Substitutions in an antibody Fv against the ribosomal silencing factor RsfS

How does an antibody cover a surface that is both greasy and charged? This site on RsfS from Planctomycetota sets aromatic and aliphatic side chains among carboxylates and arginines. Burying nonpolar surface is generally favorable, but taking water away from a charge is costly unless another partner replaces it.

Target sequence: MLLPFELPVTESTSSPKSVRENARGHDLAIAIARIIEETRGKDIRILDLRSVTEVFDYFVIATGSSRRQMHAVSDEIERVVKAEWGDEKRGIEGYDESRWIVLDYGDVIVQLFDADSRQYWDLEHLWGDAKRVELPQSEESLRSTDS

Starting Fv: VH: QVQLTESGPGLVAPSQSLSITCTVSGFQFRLQPFHWVRQPPGKGLEWLVVINMVGKPIYNSALKSRLSISKDNSKSQVFLKMNSLQTDDTAMYYCARQLPVMYWGQGTTLTVSS VL: DIELTQSPATLSVTPGDSVSLSCRASQSIIDFLHWYQQKSHESPRLLIKYASTLVSGIPSRFSGSGSGTDFTLSINSVETEDFGMYFCQQGVNGRLTFGGGTKLEIK

Predicted structure:
Amino acid sequence: MLLPFELPVTESTSSPKSVRENARGHDLAIAIARIIEETRGKDIRILDLRSVTEVFDYFVIATGSSRRQMHAVSDEIERVVKAEWGDEKRGIEGYDESRWIVLDYGDVIVQLFDADSRQYWDLEHLWGDAKRVELPQSEESLRSTDS
Amino acid sequence: QVQLTESGPGLVAPSQSLSITCTVSGFQFRLQPFHWVRQPPGKGLEWLVVINMVGKPIYNSALKSRLSISKDNSKSQVFLKMNSLQTDDTAMYYCARQLPVMYWGQGTTLTVSS
Amino acid sequence: DIELTQSPATLSVTPGDSVSLSCRASQSIIDFLHWYQQKSHESPRLLIKYASTLVSGIPSRFSGSGSGTDFTLSINSVETEDFGMYFCQQGVNGRLTFGGGTKLEIK
């Protein structure tokens, strides 16, 4: 249970300082992914854009099952992020149609797709060679029974 | 109001290069993919390229050796360059933003003539 | 890679007629098909998004239908302002493809 940030990263990462630091953005992206997981979003991915662009640091991408569920996911993200992080969204696109919803938190951008749109848009063609951020295993995801 | 305005040289000689600029206002430029599309006189629309919100381009494969796209978020501008122009590159050139729906600029005419 | 084939190439009609325009995709594009109107010397104007959703501000005489590979744009009671070119469009993987167009002209 050691804190990762105290590990000697330099022995393999003498060049990490070529990208800007954003621990808050990283932690916010993970928190948003947890909210999506708890609201039953699927195929959740976190992309680290810091080496790809100077405009955004993280994308959180997920698939929703219906317009109603995607509204619920989007609304819960907004509620929790405001309550626990003090962040107001800067904008939202696509909420009414719920084919591709974009939530703008500045350096963290949330993108929710319905299943058809997730298939129709090849994410790798749209967002370059961004690195994936691993979602830490949660105790909720470790449960195998008890429902 | 959303506006996309293309500007370019109008007339260019064969073998030279095209540079056109799309200037954008009225929406959040940085959250948008942008496309360039051309239309030769009396003909259909031909897609050239998209640049996504992170700055990665996808080119029409038939033209990609001659095309270059870039953008400047601080100026809200998208730039298209096309090399080795020929007379069949004569067309109206449009920029368009993708989200929430495609919105087109007015277009700028390029004539390639000796 | 996905081809869109529009038919017919030309429709000659009298104002008040009702017409249908066809767009066929070479493989399924689900409902990701959009319809545009283009008049001489103007940029394309979006009419229908996602096969059947009428864009705000477009007259209700326009409608769209279809999914998969076969799509139809319908105009009930054509008005003189409707004459011009009509294109279908899709954009899988960010690559746009346009149909060849249907010219709607006065008879």

All structures and effects on binding here are computed, so they are plausible estimates rather than measurements. Antibody residues are marked heavy or light and numbered sequentially along each chain.

In the starting model, CDR-H1 meets target F56 and D104, CDR-H2 lies against target F56, F59, L126 and W127, and CDR-H3 reaches target W100. The light chain gathers around target Y120, on a helix, and forms salt bridges with target E97 and R99. Each variant is built on and compared with the incumbent, the best design so far.

1. Is heavy L31→K with heavy V54→W harmful or helpful to the complex? Prediction: Very harmful. In CDR-H1, lysine keeps leucine's contacts with target F56 and D104 and adds a salt bridge to the latter. In CDR-H2, valine rests against target T53, F56, F59 and W127, whereas tryptophan leaves F56, hydrogen-bonds to T53 through its backbone and extends to target L123 and L126. The antibody shifts, and heavy L99 loses target W100. Either the new charge or the added bulk could be responsible. The starting design remains the incumbent.

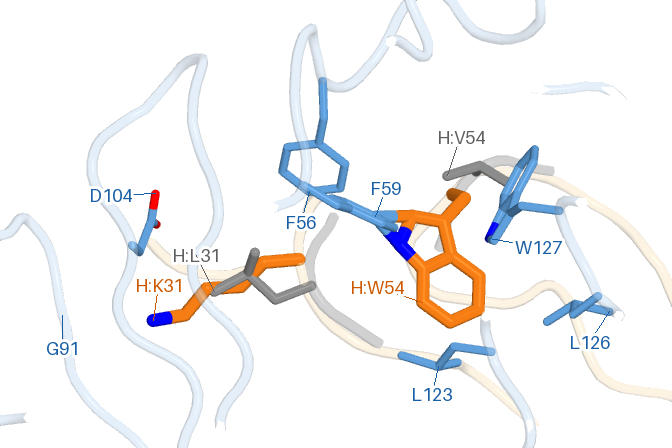
Heavy L31→K and V54→W, with old side chains in gray and new ones in orange, among target residues in blue, including F56, F59, D104 and W127. Here and below, any dashes link polar atoms that lie close in one sampled model; some don't hold up in repeat predictions, and the text doesn't count them.

2. Does heavy P100→V with light G91→N weaken or strengthen the association? Prediction: It does neither. In CDR-H3, proline only grazes target E93, while valine meets target G94 and W100. In CDR-L3, asparagine retains the backbone hydrogen bond to target Y120 and adds contact with target W121. The antibody repositions and gains a salt bridge from heavy R97 to target E93. These contacts do not explain the lack of benefit, and neither substitution is kept.

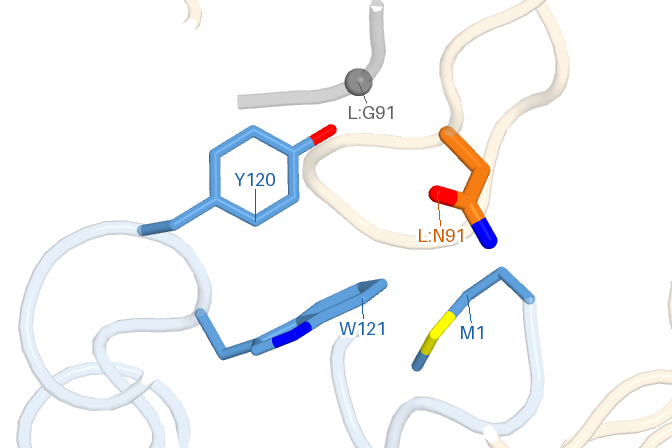
Light G91→N with target Y120 and W121.

3. Does heavy L99→M improve complementarity at the interface? Prediction: Yes, modelled binding improves. Leucine at this CDR-H3 position touches target W100, and methionine reaches both W100 and its strand neighbor V102. The longer, unbranched side chain probably follows this nonpolar patch more closely without bringing a charge into it. This variant becomes the incumbent.

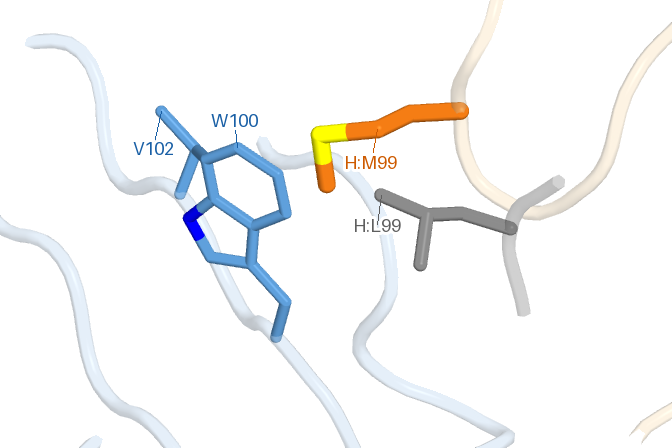
Heavy L99→M with target W100 and V102.

4. What, is the binding consequence of heavy Q28→H with heavy N52→V? Prediction: None. In CDR-H1, histidine stays against target G91 but trades glutamine's hydrogen bond to the target R90 backbone for contact with target E93. In CDR-H2, valine settles on target L126, which asparagine only brushes, and heavy I58 joins it there. The added packing may offset the lost bond. Neither substitution is carried forward.

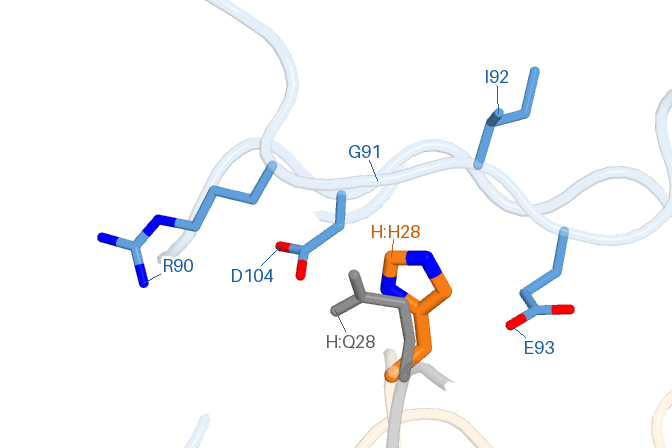
Heavy Q28→H with target R90, G91 and E93.

5. How would binding shift if the antibody took on light N93→H? Prediction: It would probably not shift. This CDR-L3 asparagine hydrogen-bonds to the backbone of target D122. Histidine instead lies against target W121 and D122, with a bond between its backbone and that of target Y120. The two arrangements seem to be of similar worth, and the incumbent stands.

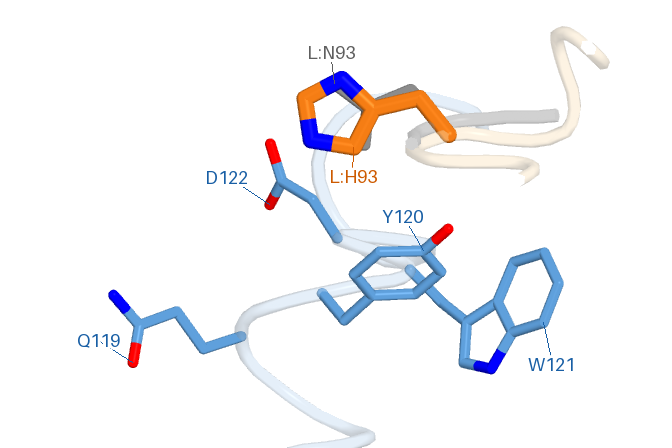
Light N93→H with target Y120, W121 and D122.

6. Is the heavy V101→H variant a stronger or weaker binder than the incumbent? Prediction: Neither, it is about on par. Valine and histidine both make only glancing contact with target E97, in a loop. This CDR-H3 position appears too peripheral for the exchange to matter, and valine stays.

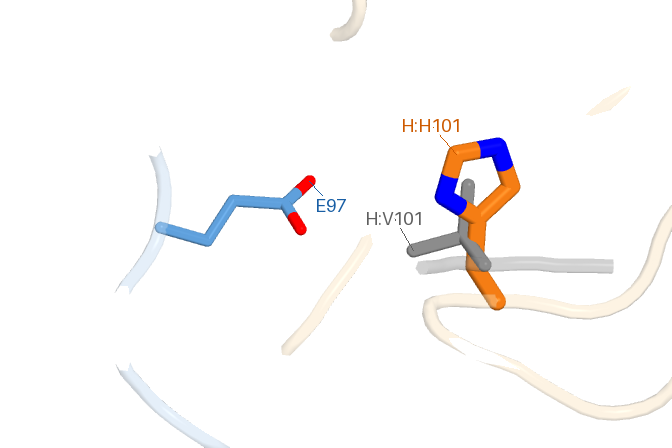
Heavy V101→H with target E97.

7. Is heavy L31→I with heavy K56→Q harmful or helpful to the complex? Prediction: Helpful. Isoleucine keeps leucine's contacts with target E93, V102 and D104 but gives up target F56. In CDR-H2, lysine only skims target D129, and glutamine is similarly loose near target V52, L126 and W127. The contacts offer no clear explanation. A β-branched side chain may sit better on the target's strands, but neither substitution can be credited alone. Both enter the new incumbent.

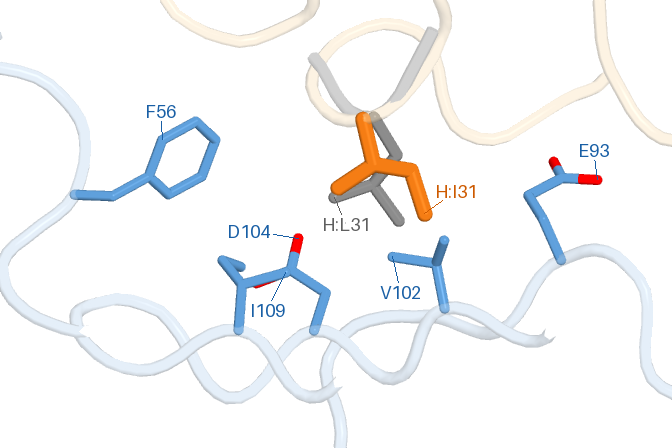
Heavy L31→I with target F56, E93, V102 and D104.

8. Does light V92→I weaken or strengthen the association? Prediction: It does neither. Both residues lean on target Y120 and hydrogen-bond to it through the CDR-L3 backbone. That bond needs no particular side chain, and the extra carbon finds no new partner. The incumbent keeps valine.

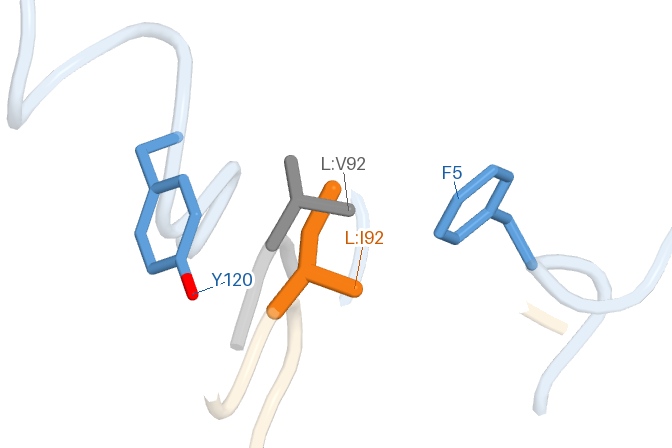
Light V92→I with target F5 and Y120.

9. Does heavy I31→K with light N93→W improve complementarity? Prediction: No, computed binding worsens greatly. Lysine abandons target E93 and V102 and lies against target F56 and D104, this time without a salt bridge. Tryptophan replaces a loosely engaged asparagine and spreads across target W100, W121, L123, L126 and W127. The antibody moves, and light V92 loses its hydrogen bond to target Y120. As in variant 1, lysine at heavy 31 is suspect, but it again arrives with a bulky tryptophan, so the cause is unresolved. Both substitutions are dropped.

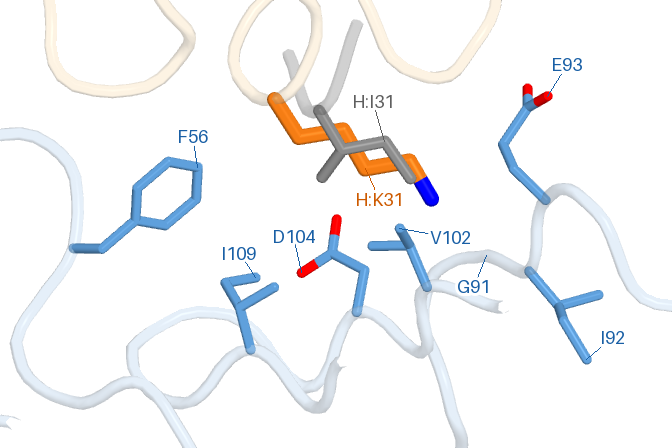
Heavy I31→K with target F56, E93, V102 and D104.

10. Which verdict describes the binding consequence of heavy P100→E? Prediction: None. Proline rests against target E97, whereas glutamate hardly reaches either E97 or target W100. Keeping its distance may spare it much repulsion from the target carboxylate. Elsewhere contacts are exchanged, with heavy I31 moving from target V102 to I109 and heavy M53 from target F56 to W100. Proline is retained.

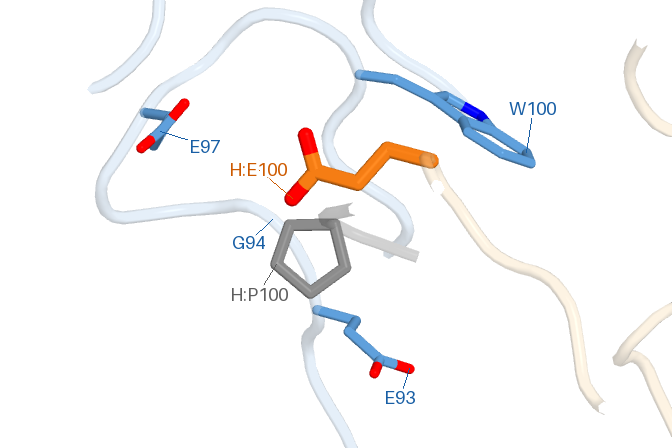
Heavy P100→E with target E93, E97 and W100.

11. How would binding shift with light I30→H? Prediction: It would probably stay the same. In CDR-L1, isoleucine and histidine each lie against target D116, on a helix. Histidine could in principle hydrogen-bond to that carboxylate, but no such bond appears in the model. The incumbent is unchanged.

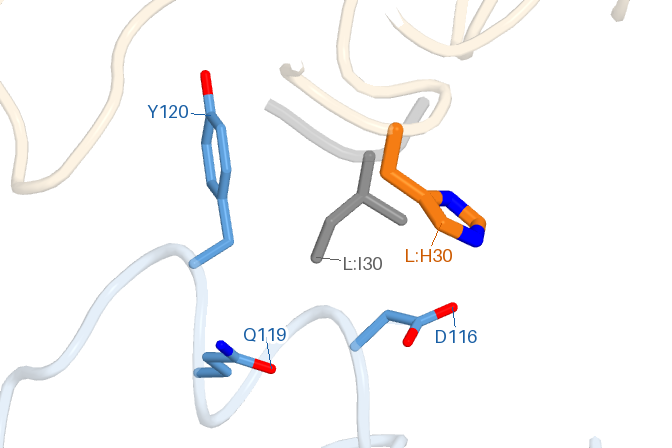
Light I30→H with target D116, Q119 and Y120.

12. Is the heavy I31→N variant a stronger or weaker binder than the incumbent? Prediction: Weaker. Asparagine touches target F56 in place of isoleucine's partners, target E93, V102 and D104. The antibody shifts, separating heavy Q28 from target G91 and heavy Q98 from target W121. This lone substitution suggests that heavy 31 needs nonpolar bulk over the strands despite the neighboring acids, a reading that also fits both lysine variants. Isoleucine stays.

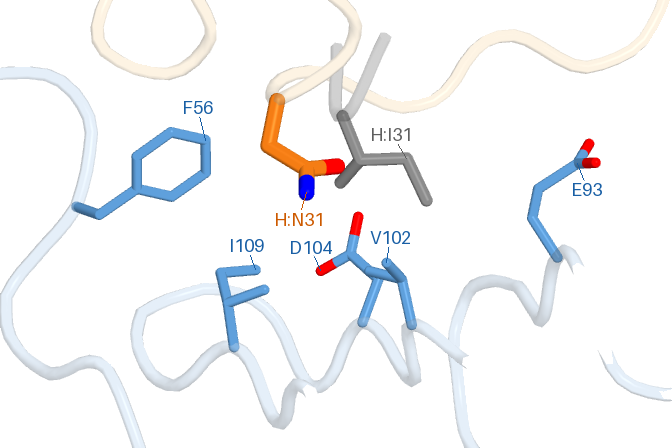
Heavy I31→N with target F56, E93, V102 and D104.

13. Is light G94→L harmful or helpful to the complex? Prediction: Helpful. Glycine, lacking a side chain, scarcely reaches target W121 from CDR-L3, while leucine fits against both W121 and target L123. Hydrogen bonds also appear from heavy Q56 to target W127 and the target L126 backbone, and from light N93 to the target Y120 backbone. Leucine probably covers unused hydrophobic surface on this helical region and steadies the surrounding contacts. This variant becomes the incumbent.

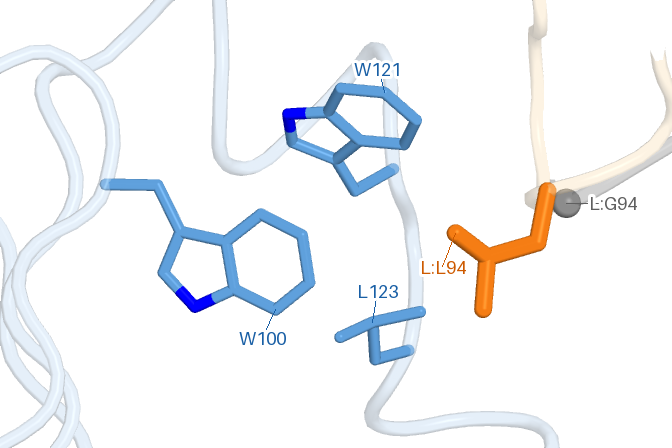
Light G94→L with target W100, W121 and L123.

14. Does heavy P100→Q with light N93→S weaken or strengthen the association? Prediction: It weakens it. Where proline makes only faint contacts, glutamine meets target E97 and R99 and hydrogen-bonds to the target W100 backbone. Serine, however, loses asparagine's bonds to the backbone of target Y120 and W121 and finds no lasting partner. Light F32 also leaves target Y120, and heavy Q56 loses its bond to target W127. The losses along the helices plausibly outweigh the gains, though the two substitutions cannot be separated. Neither is kept.

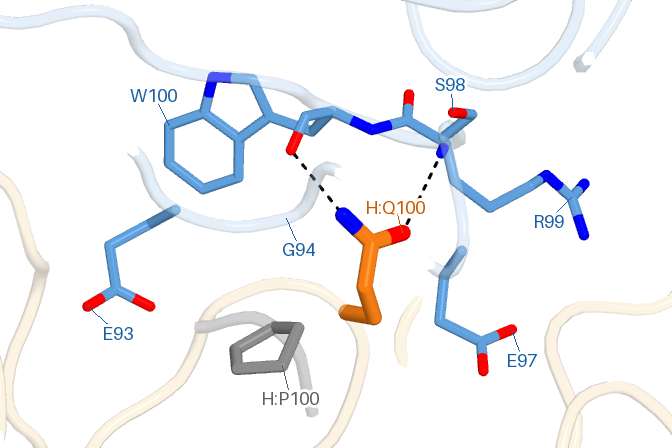
Heavy P100→Q with target E97, R99 and W100.

15. Does heavy P100→F with light I30→L improve complementarity? Prediction: No, binding is expected to worsen. Phenylalanine presses on target G94 and E97, which proline only grazes, while leucine preserves isoleucine's contact with target D116. An aromatic ring may be a poor partner for this acidic loop, but the contacts do not establish that, and leucine may contribute. The incumbent stands.

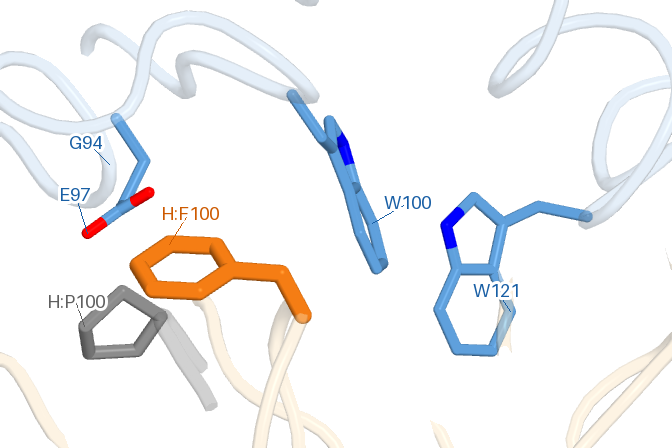
Heavy P100→F with target G94, E97 and W100, the previous antibody overlaid on the new pose.

The best design overall is variant 13, which carries heavy L31→I, K56→Q and L99→M together with light G94→L. It is predicted to be far better than the starting Fv, and its interface is modelled with confidence.

Final Fv: VH: QVQLTESGPGLVAPSQSLSITCTVSGFQFRIQPFHWVRQPPGKGLEWLVVINMVGQPIYNSALKSRLSISKDNSKSQVFLKMNSLQTDDTAMYYCARQMPVMYWGQGTTLTVSS VL: DIELTQSPATLSVTPGDSVSLSCRASQSIIDFLHWYQQKSHESPRLLIKYASTLVSGIPSRFSGSGSGTDFTLSINSVETEDFGMYFCQQGVNLRLTFGGGTKLEIK

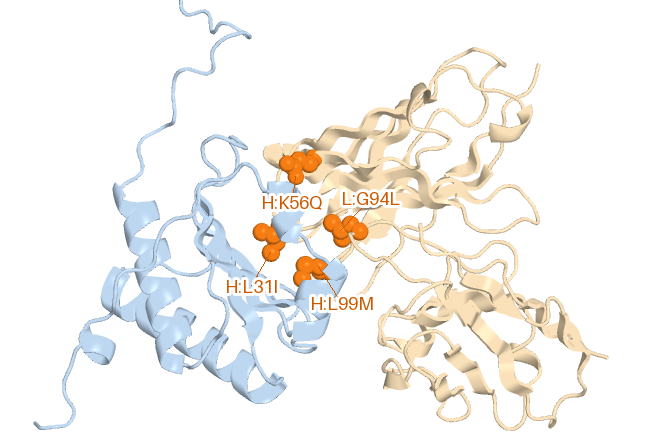
The whole final complex, with the target in pale blue, the antibody in pale orange and the side chains that differ from the start as orange spheres.

What does this target want from a binder? The predictions favor medium-sized nonpolar side chains on its hydrophobic patches. The clearest cases are methionine at heavy 99, against target W100 and V102, and leucine at light 94, against target W121 and L123. They also favor an aliphatic residue at heavy 31, with isoleucine doing best in the company of glutamine at heavy 56. Heavy M53 and V54 cover target F56 and F59.

Polar contacts frame this packing in the model. Heavy R30 pairs with target D104, light D31 with target R99, and light K49 with target E97. Light residues 90 to 93 hydrogen-bond around target Y120, and either asparagine or histidine serves at light 93.

The predictions disfavor asparagine at heavy 31. From paired substitutions only, they also caution against lysine there, tryptophan at heavy 54, tryptophan or serine at light 93, and glutamine or phenylalanine at heavy 100. The substitutions tried at heavy 101, light 30 and light 92 bring no predicted gain. Extra contacts alone are a poor guide, since none of the variants that move the antibody on its target improves computed binding.